# Changes to a minibinder against an Allokutzneria sulfurtransferase

The target was a rhodanese-related sulfurtransferase from Allokutzneria.

Target sequence: MTRVAANPAEPSAAAAHFRHLLSVETDPADLRADMEDGEGGFLVLDVRAPEHYAAGHIPGAISLPAKDITAETTRDLPRGDVLVTYCWGPGCNGADKGALKLAELGFTVKKLIGGFQTWRWDRHPVETGTDQERG

Starting binder: SKRAKARAAYARLSRSEQRKYSNASMRLHVRFADTFKKMGLSADEASDLLEDFLDENFEELSDYLKESSSDDDVYKKFKKAFEKYLAKQ

Folding the sequences together gives this model.
Amino acid sequence: MTRVAANPAEPSAAAAHFRHLLSVETDPADLRADMEDGEGGFLVLDVRAPEHYAAGHIPGAISLPAKDITAETTRDLPRGDVLVTYCWGPGCNGADKGALKLAELGFTVKKLIGGFQTWRWDRHPVETGTDQERG
Amino acid sequence: SKRAKARAAYARLSRSEQRKYSNASMRLHVRFADTFKKMGLSADEASDLLEDFLDENFEELSDYLKESSSDDDVYKKFKKAFEKYLAKQ
């Protein structure tokens, strides 16, 4: 009995599935490349607790804990941008929960694969401090 | 490299062990934020220092992940190991 080869999806079904994944996920390499190139059209949301944000976060990310995502707290977020949520990384589904809430509020969203842990593993830049400290 | 070995070993941890690793790593960032500032480190330098510690000591830290039943116990062991690491810097 083979476990790896068992019950593969048909090619067209697999293509639809992976096209969908690419429409709702991005990765640290693509995010870093767009930041380096000065590309716009997205906003990174750190859905962790504020103290974790202050201790280290993705440059330019704003702090919006997943539990605090509501119509009111998101009122001033840009509807024309892709909102990119992230949490700690593997074993944490906070970024999925945050993305779901934002999508239900009508935002275009993607999840950052691997979260802050993978961002740091690749030694991409980090910032510290709160949103208020940056103005 | 040490980073490549640590990442490969991390991938073999259970989800529970990975969560404990993430919890402990996160708490070290918060706990030592003032220490890094007093050392004059930039945010990048502080992050790199902590990541270097985690990578260089992954086998020892992995044992703590497997032995311990609680997030607090794991964190305390990581913290003690990191304090030793800082003393050698």

All structures and binding outcomes were computational estimates, and none was measured.

## Glu51→Gln

Glu51→Gln in the binder was flagged as possibly neutral for predicted affinity, so the start remained the running best. This helix 3 position traded a salt bridge with target Arg120 for hydrogen bonds to Gln117 and Arg120 and contact with Trp121. Polar contacts lost elsewhere may have offset these gains.

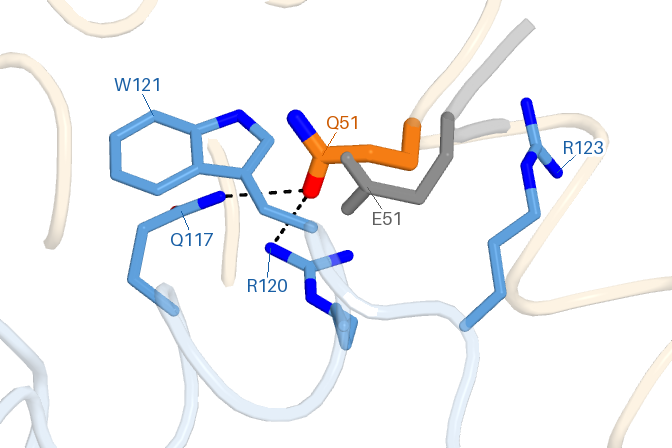
Glu51→Gln with target Gln117, Arg120, Trp121 and Arg123, the old side chain gray, the new orange and target residues blue. The close-ups each come from a single predicted structure, whose polar contacts are dashed; the text goes by what most predictions agree on, which may be fewer bonds.

## Arg3→Glu and Val30→Phe

Carrying Arg3→Glu and Val30→Phe, the binder was predicted to attach far less firmly. Binder Arg3 had lain near the like-charged target Arg123, and binder Val30 against target His52. The design could not be placed reliably, leaving crowding by phenylalanine a conjecture.

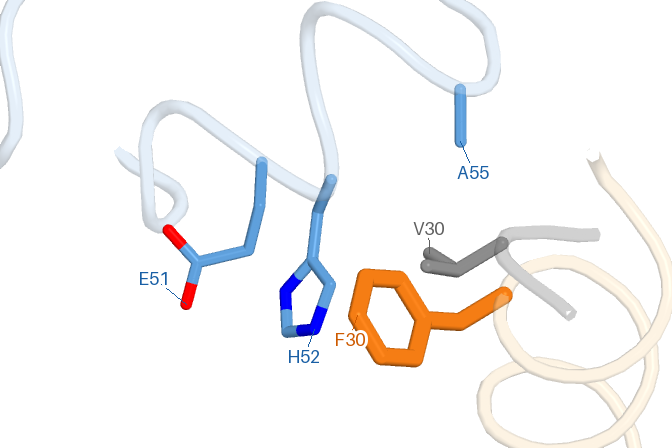
Val30→Phe with target Glu51, His52 and Ala55.

## Tyr10→Phe, Ser47→Glu and Asp55→Glu

The design with Tyr10→Phe, Ser47→Glu and Asp55→Glu looked like a step backward in predicted binding. It removed the hydroxyl available to target Gln117, added charge near Arg120 and Val126, and lengthened Arg123's salt-bridge partner. No dependable structure emerged to separate these effects.

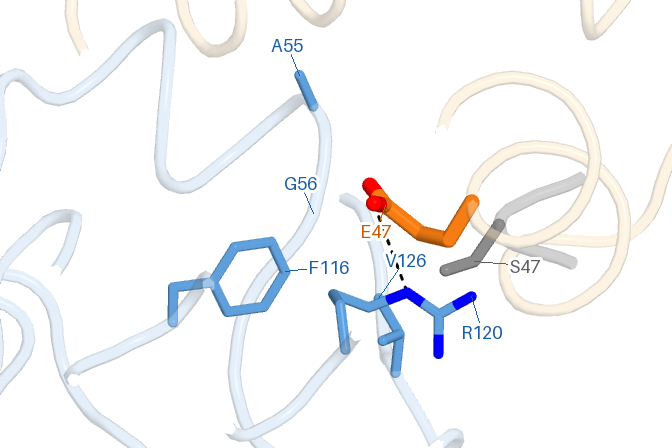
Ser47→Glu with target Ala55, Gly56, Phe116, Arg120 and Val126.

## Ser25→Pro, Phe36→Met and Asp71→Asn

With Ser25→Pro, Phe36→Met and Asp71→Asn included, the binder was expected to fall far short of the running best. Of these positions, only Ser25 had even brushed the target consistently, at Arg120. Proline may have disrupted helix 2, although the resulting geometry was uncertain.

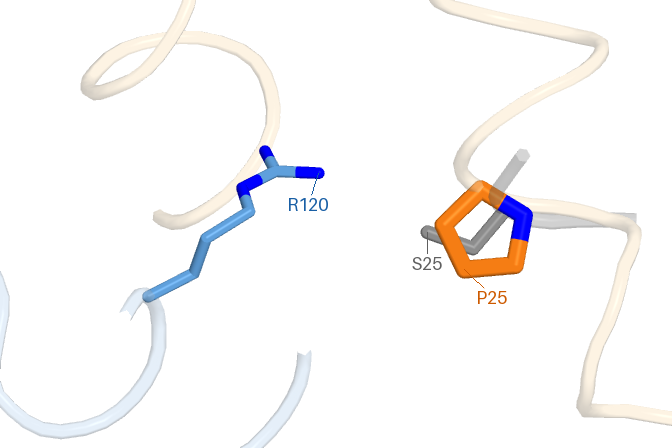
Ser25→Pro, overlaid on the earlier pose, with target Arg120.

## Tyr10→Phe, Arg19→Lys and Asp48→Asn

Swapping in Tyr10→Phe, Arg19→Lys and Asp48→Asn gave a stronger predicted binder, which became the running best. In helix 1, Phe10 lost the hydrogen bond to target Gln117 but kept Trp121 and added Pro90, nonpolar partners suited to its ring. Binder Lys19 grazed target Pro90 and Gly91, while Asn48 gave up the salt bridge to target Arg123. No change could be credited alone.

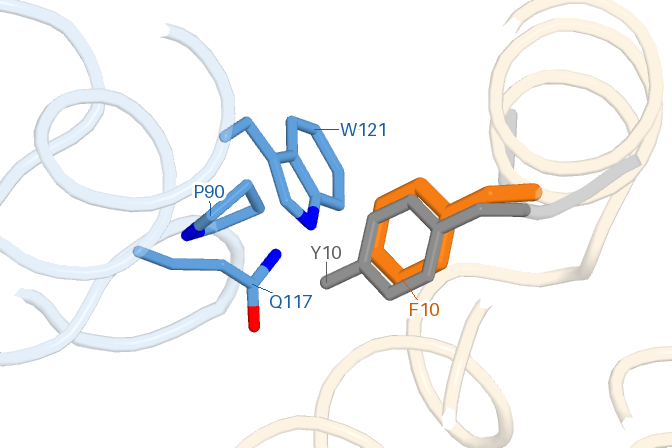
Tyr10→Phe with target Pro90, Gln117 and Trp121.

## Val30→Ala and Asp52→Glu

Val30→Ala with Asp52→Glu was flagged for a possible large loss of predicted affinity. Valine had rested against target Glu51, His52 and Ala55, which alanine scarcely reached. Binder Glu52 kept its charge but lost the salt bridge to target Arg123. Side-chain length may have mattered at either site.

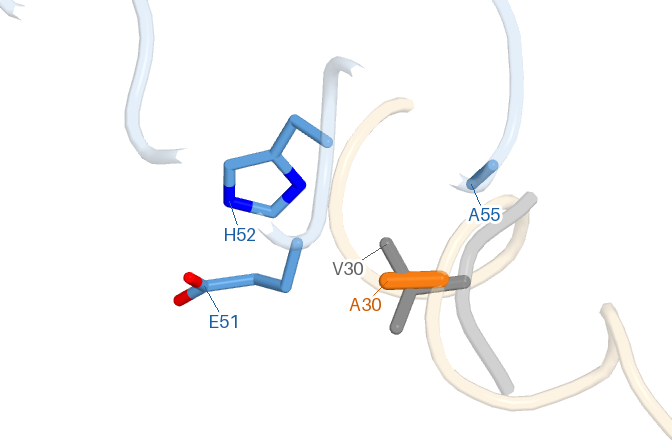
Val30→Ala with target Glu51, His52 and Ala55.

## Arg3→Gln

Carrying Arg3→Gln, the binder was predicted to attach about as firmly, and the change was not kept. Glutamine preserved a hydrogen bond to the target's Trp121 backbone while removing positive charge near Arg123, suggesting that this repulsion had cost little.

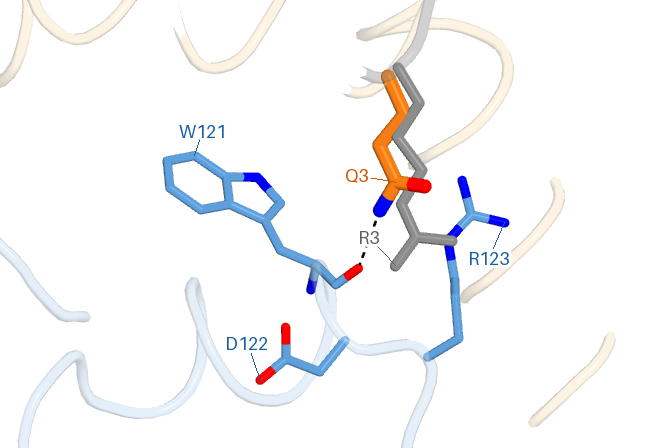
Arg3→Gln with target Trp121, Asp122 and Arg123.

## Phe10→Tyr and Gln18→Pro

The design with Phe10→Tyr and Gln18→Pro looked like a large step backward in predicted binding, and its placement was unresolved. Binder Phe10 had leaned on target Pro90 and Trp121. Since tyrosine had been accommodated at the start, proline in helix 2, near target Pro90, seemed the likelier cause.

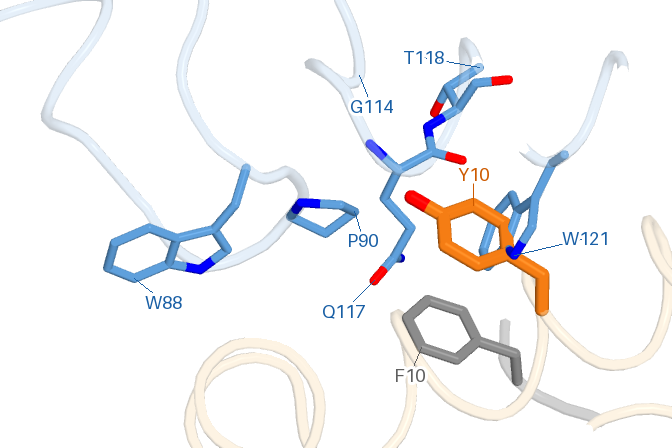
Phe10→Tyr, overlaid on the earlier pose, with target residues including Pro90, Gln117 and Trp121.

## Glu51→Lys

With Glu51→Lys included, the binder was expected to underperform the running best by a wide margin. Glutamate had lain against target Arg120 in a salt bridge. Lysine probably turned attraction into repulsion, though no trustworthy complex was available to show it.

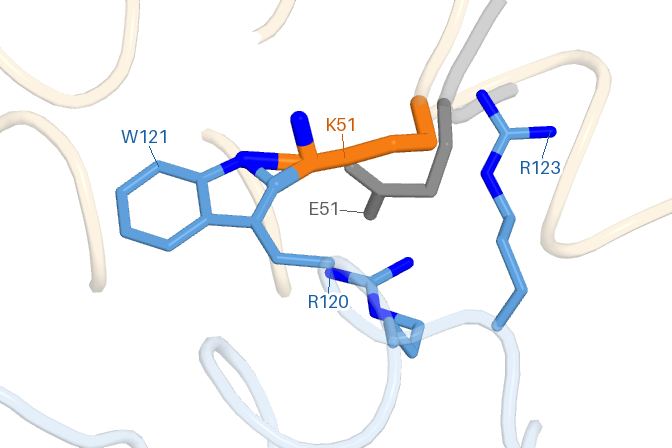
Glu51→Lys with target Arg120, Trp121 and Arg123.

## Phe10→Ala, Leu50→Lys and Asp55→Tyr

Swapping in Phe10→Ala, Leu50→Lys and Asp55→Tyr left a far weaker predicted binder with no settled orientation. The changes removed the ring against target Pro90 and Trp121, put positive charge near Arg120, and deprived Arg123 of an acidic partner. Any could have contributed.

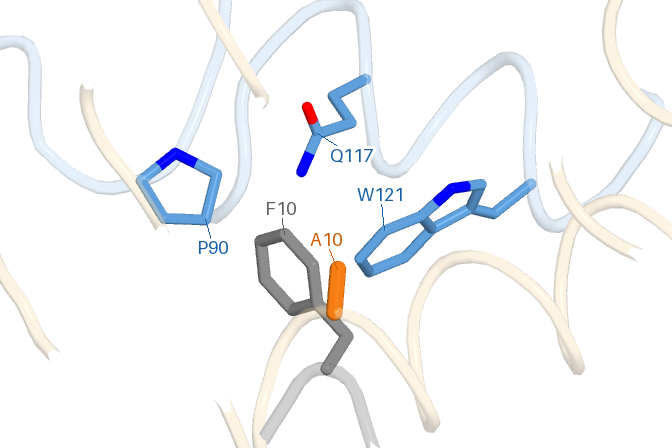
Phe10→Ala, overlaid on the earlier pose, with target Pro90, Gln117 and Trp121.

## His29→Gly, Asn48→Asp and Glu51→Asp

His29→Gly, Asn48→Asp and Glu51→Asp were flagged for a possible steep fall in predicted affinity. Glycine removed the side chain that had met target Ala55 and Arg120, and binder Asp51 may have been too short for the old salt bridge. Restoring an acid near target Arg123 apparently did not compensate, though the new contacts were uncertain.

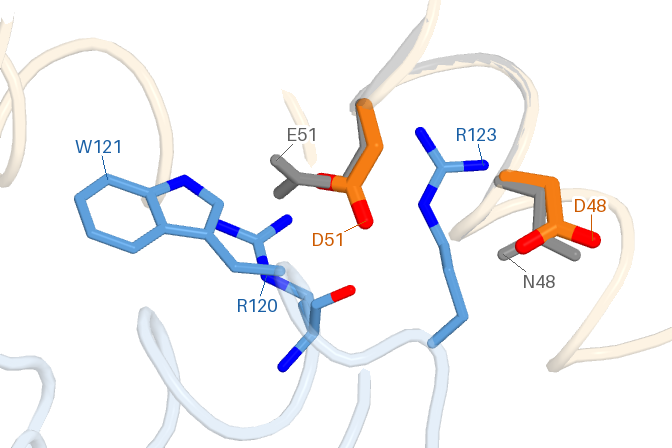
Glu51→Asp and Asn48→Asp, overlaid on the earlier pose, with target Arg120, Trp121 and Arg123.

## Asp44→Asn and Glu51→Gln

The design with Asp44→Asn and Glu51→Gln looked like an improvement in predicted binding and became the running best. Binder Asn44 kept the hydrogen bond to the target's Val126 backbone, which required no charge. Gln51 replaced the salt bridge to target Arg120 with a hydrogen bond and also reached Trp121. Glu51→Gln alone had been neutral, so the gain probably depended on Asn44 or the intervening changes.

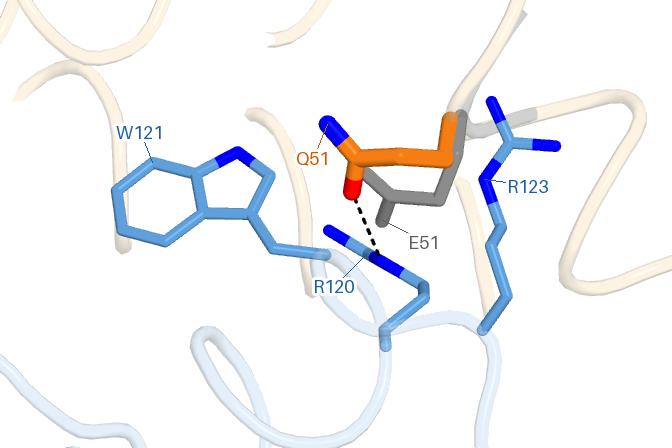
Glu51→Gln with target Arg120, Trp121 and Arg123.

## Ser25→Trp, Met26→Glu and Asn44→Asp

With Ser25→Trp, Met26→Glu and Asn44→Asp included, the binder was expected to trail the running best. Tryptophan exchanged serine's hydrogen bond to target Arg120 for contact with Trp88, Gln117 and Trp121. Glutamate stayed against target Trp88 and bonded to Arg48 and His52, while aspartate still held the Val126 backbone. Binder His29 also lost a hydrogen bond to target Arg120, and such losses may have outweighed the additions.

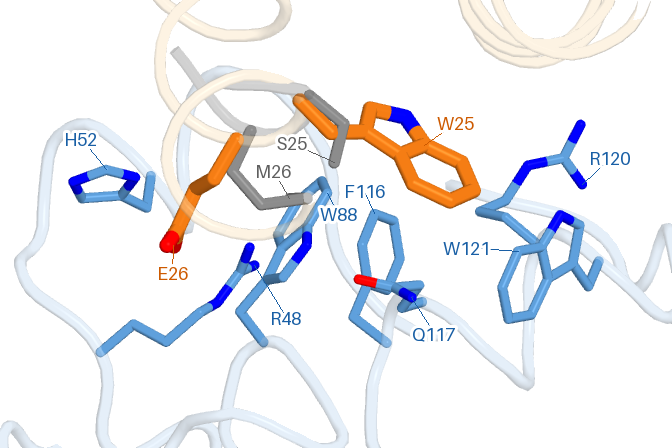
Met26→Glu and Ser25→Trp with target residues including Arg48, His52, Trp88 and Arg120.

## Leu13→Met

Swapping in Leu13→Met gave a stronger predicted binder, adopted as the running best. Neither side chain at this loop position touched the target steadily, so the effect was presumably indirect. Binder Tyr21, Asn23 and Ser25 gained contacts with target Trp121, Trp88 and Gln117 respectively, while binder Ser22 and Asp55 lost bonds to target Gln117 and Arg123. Helix 2 may have settled differently.

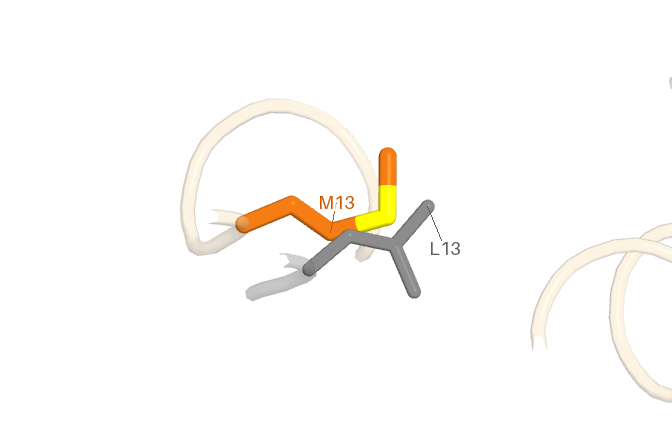
Leu13→Met, with no target residue close enough to draw.

## Arg15→Ala, Ser47→Leu and Leu54→Tyr

Arg15→Ala, Ser47→Leu and Leu54→Tyr were flagged for a possible large loss of predicted affinity. Alanine hardly reached target Gly91, where arginine had rested. Leucine kept serine's contact with target Val126 but lost Arg120, which tyrosine only skimmed. Added bulk on helix 3 may have disturbed the fit.

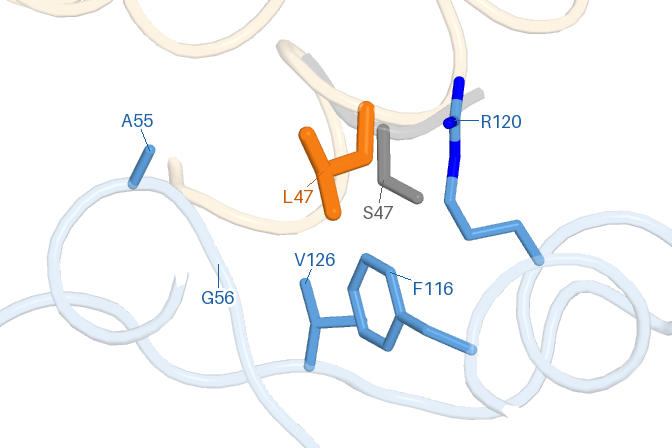
Ser47→Leu with target Ala55, Gly56, Phe116, Arg120 and Val126.

## Gln18→Asp, Ser22→Gln and Met26→Asp

Carrying Gln18→Asp, Ser22→Gln and Met26→Asp, the binder was predicted to attach far less firmly. Position 18 shifted from target Pro90 to Gly91, and position 22 lost its hydrogen bond to the Pro90 backbone. Position 26 abandoned target Trp88, Phe116 and Gln117 for His52 and salt bridges with Arg48 and Arg120. These charge pairs seemingly could not replace the lost packing.

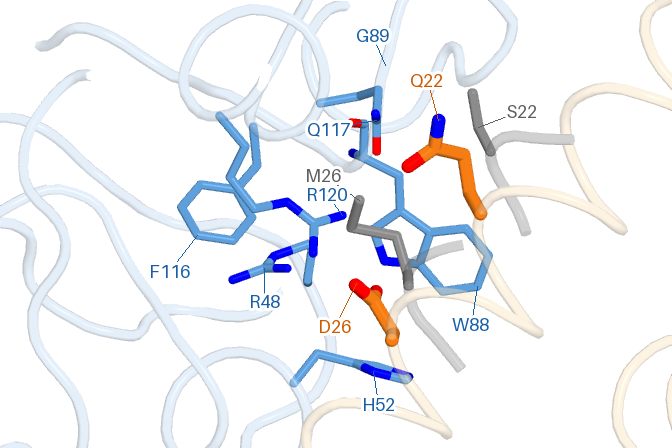
Met26→Asp and Ser22→Gln with target residues including Arg48, His52, Trp88, Phe116 and Arg120.

## What the predictions favored

The overall best design carried Tyr10→Phe, Leu13→Met, Arg19→Lys, Asp44→Asn, Asp48→Asn and Glu51→Gln. It was predicted to bind far better than the start, with a confidently modelled interface.

Final binder: SKRAKARAAFARMSRSEQKKYSNASMRLHVRFADTFKKMGLSANEASNLLQDFLDENFEELSDYLKESSSDDDVYKKFKKAFEKYLAKQ

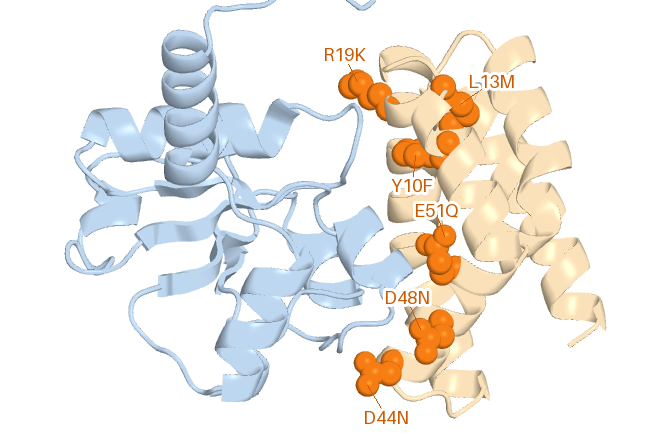
The final complex, target pale blue and binder pale orange, with changed side chains as orange spheres.

The predictions favored nonpolar binder side chains at the main packing sites: Phe10 against target Pro90 and Trp121, Met26 against target Trp88 and Phe116, and Val30 against target His52 and Ala55. Methionine at loop position 13 was the only change shown to improve predicted binding by itself.

Around target Arg120, they favored neutral polar binder residues, with small serines at 25 and 47, histidine at 29 and glutamine at 51. Asparagine served at 44 and 48, while binder Arg7 and Asp52 retained salt bridges to target Asp122 and Arg123.

The clearest thing to avoid was lysine at binder position 51. Evidence from combined changes also argued against proline or glycine in helix 2, acids at 26, larger residues at 25 or 47, and resizing Val30. New salt bridges were not in themselves a sign of better predicted binding.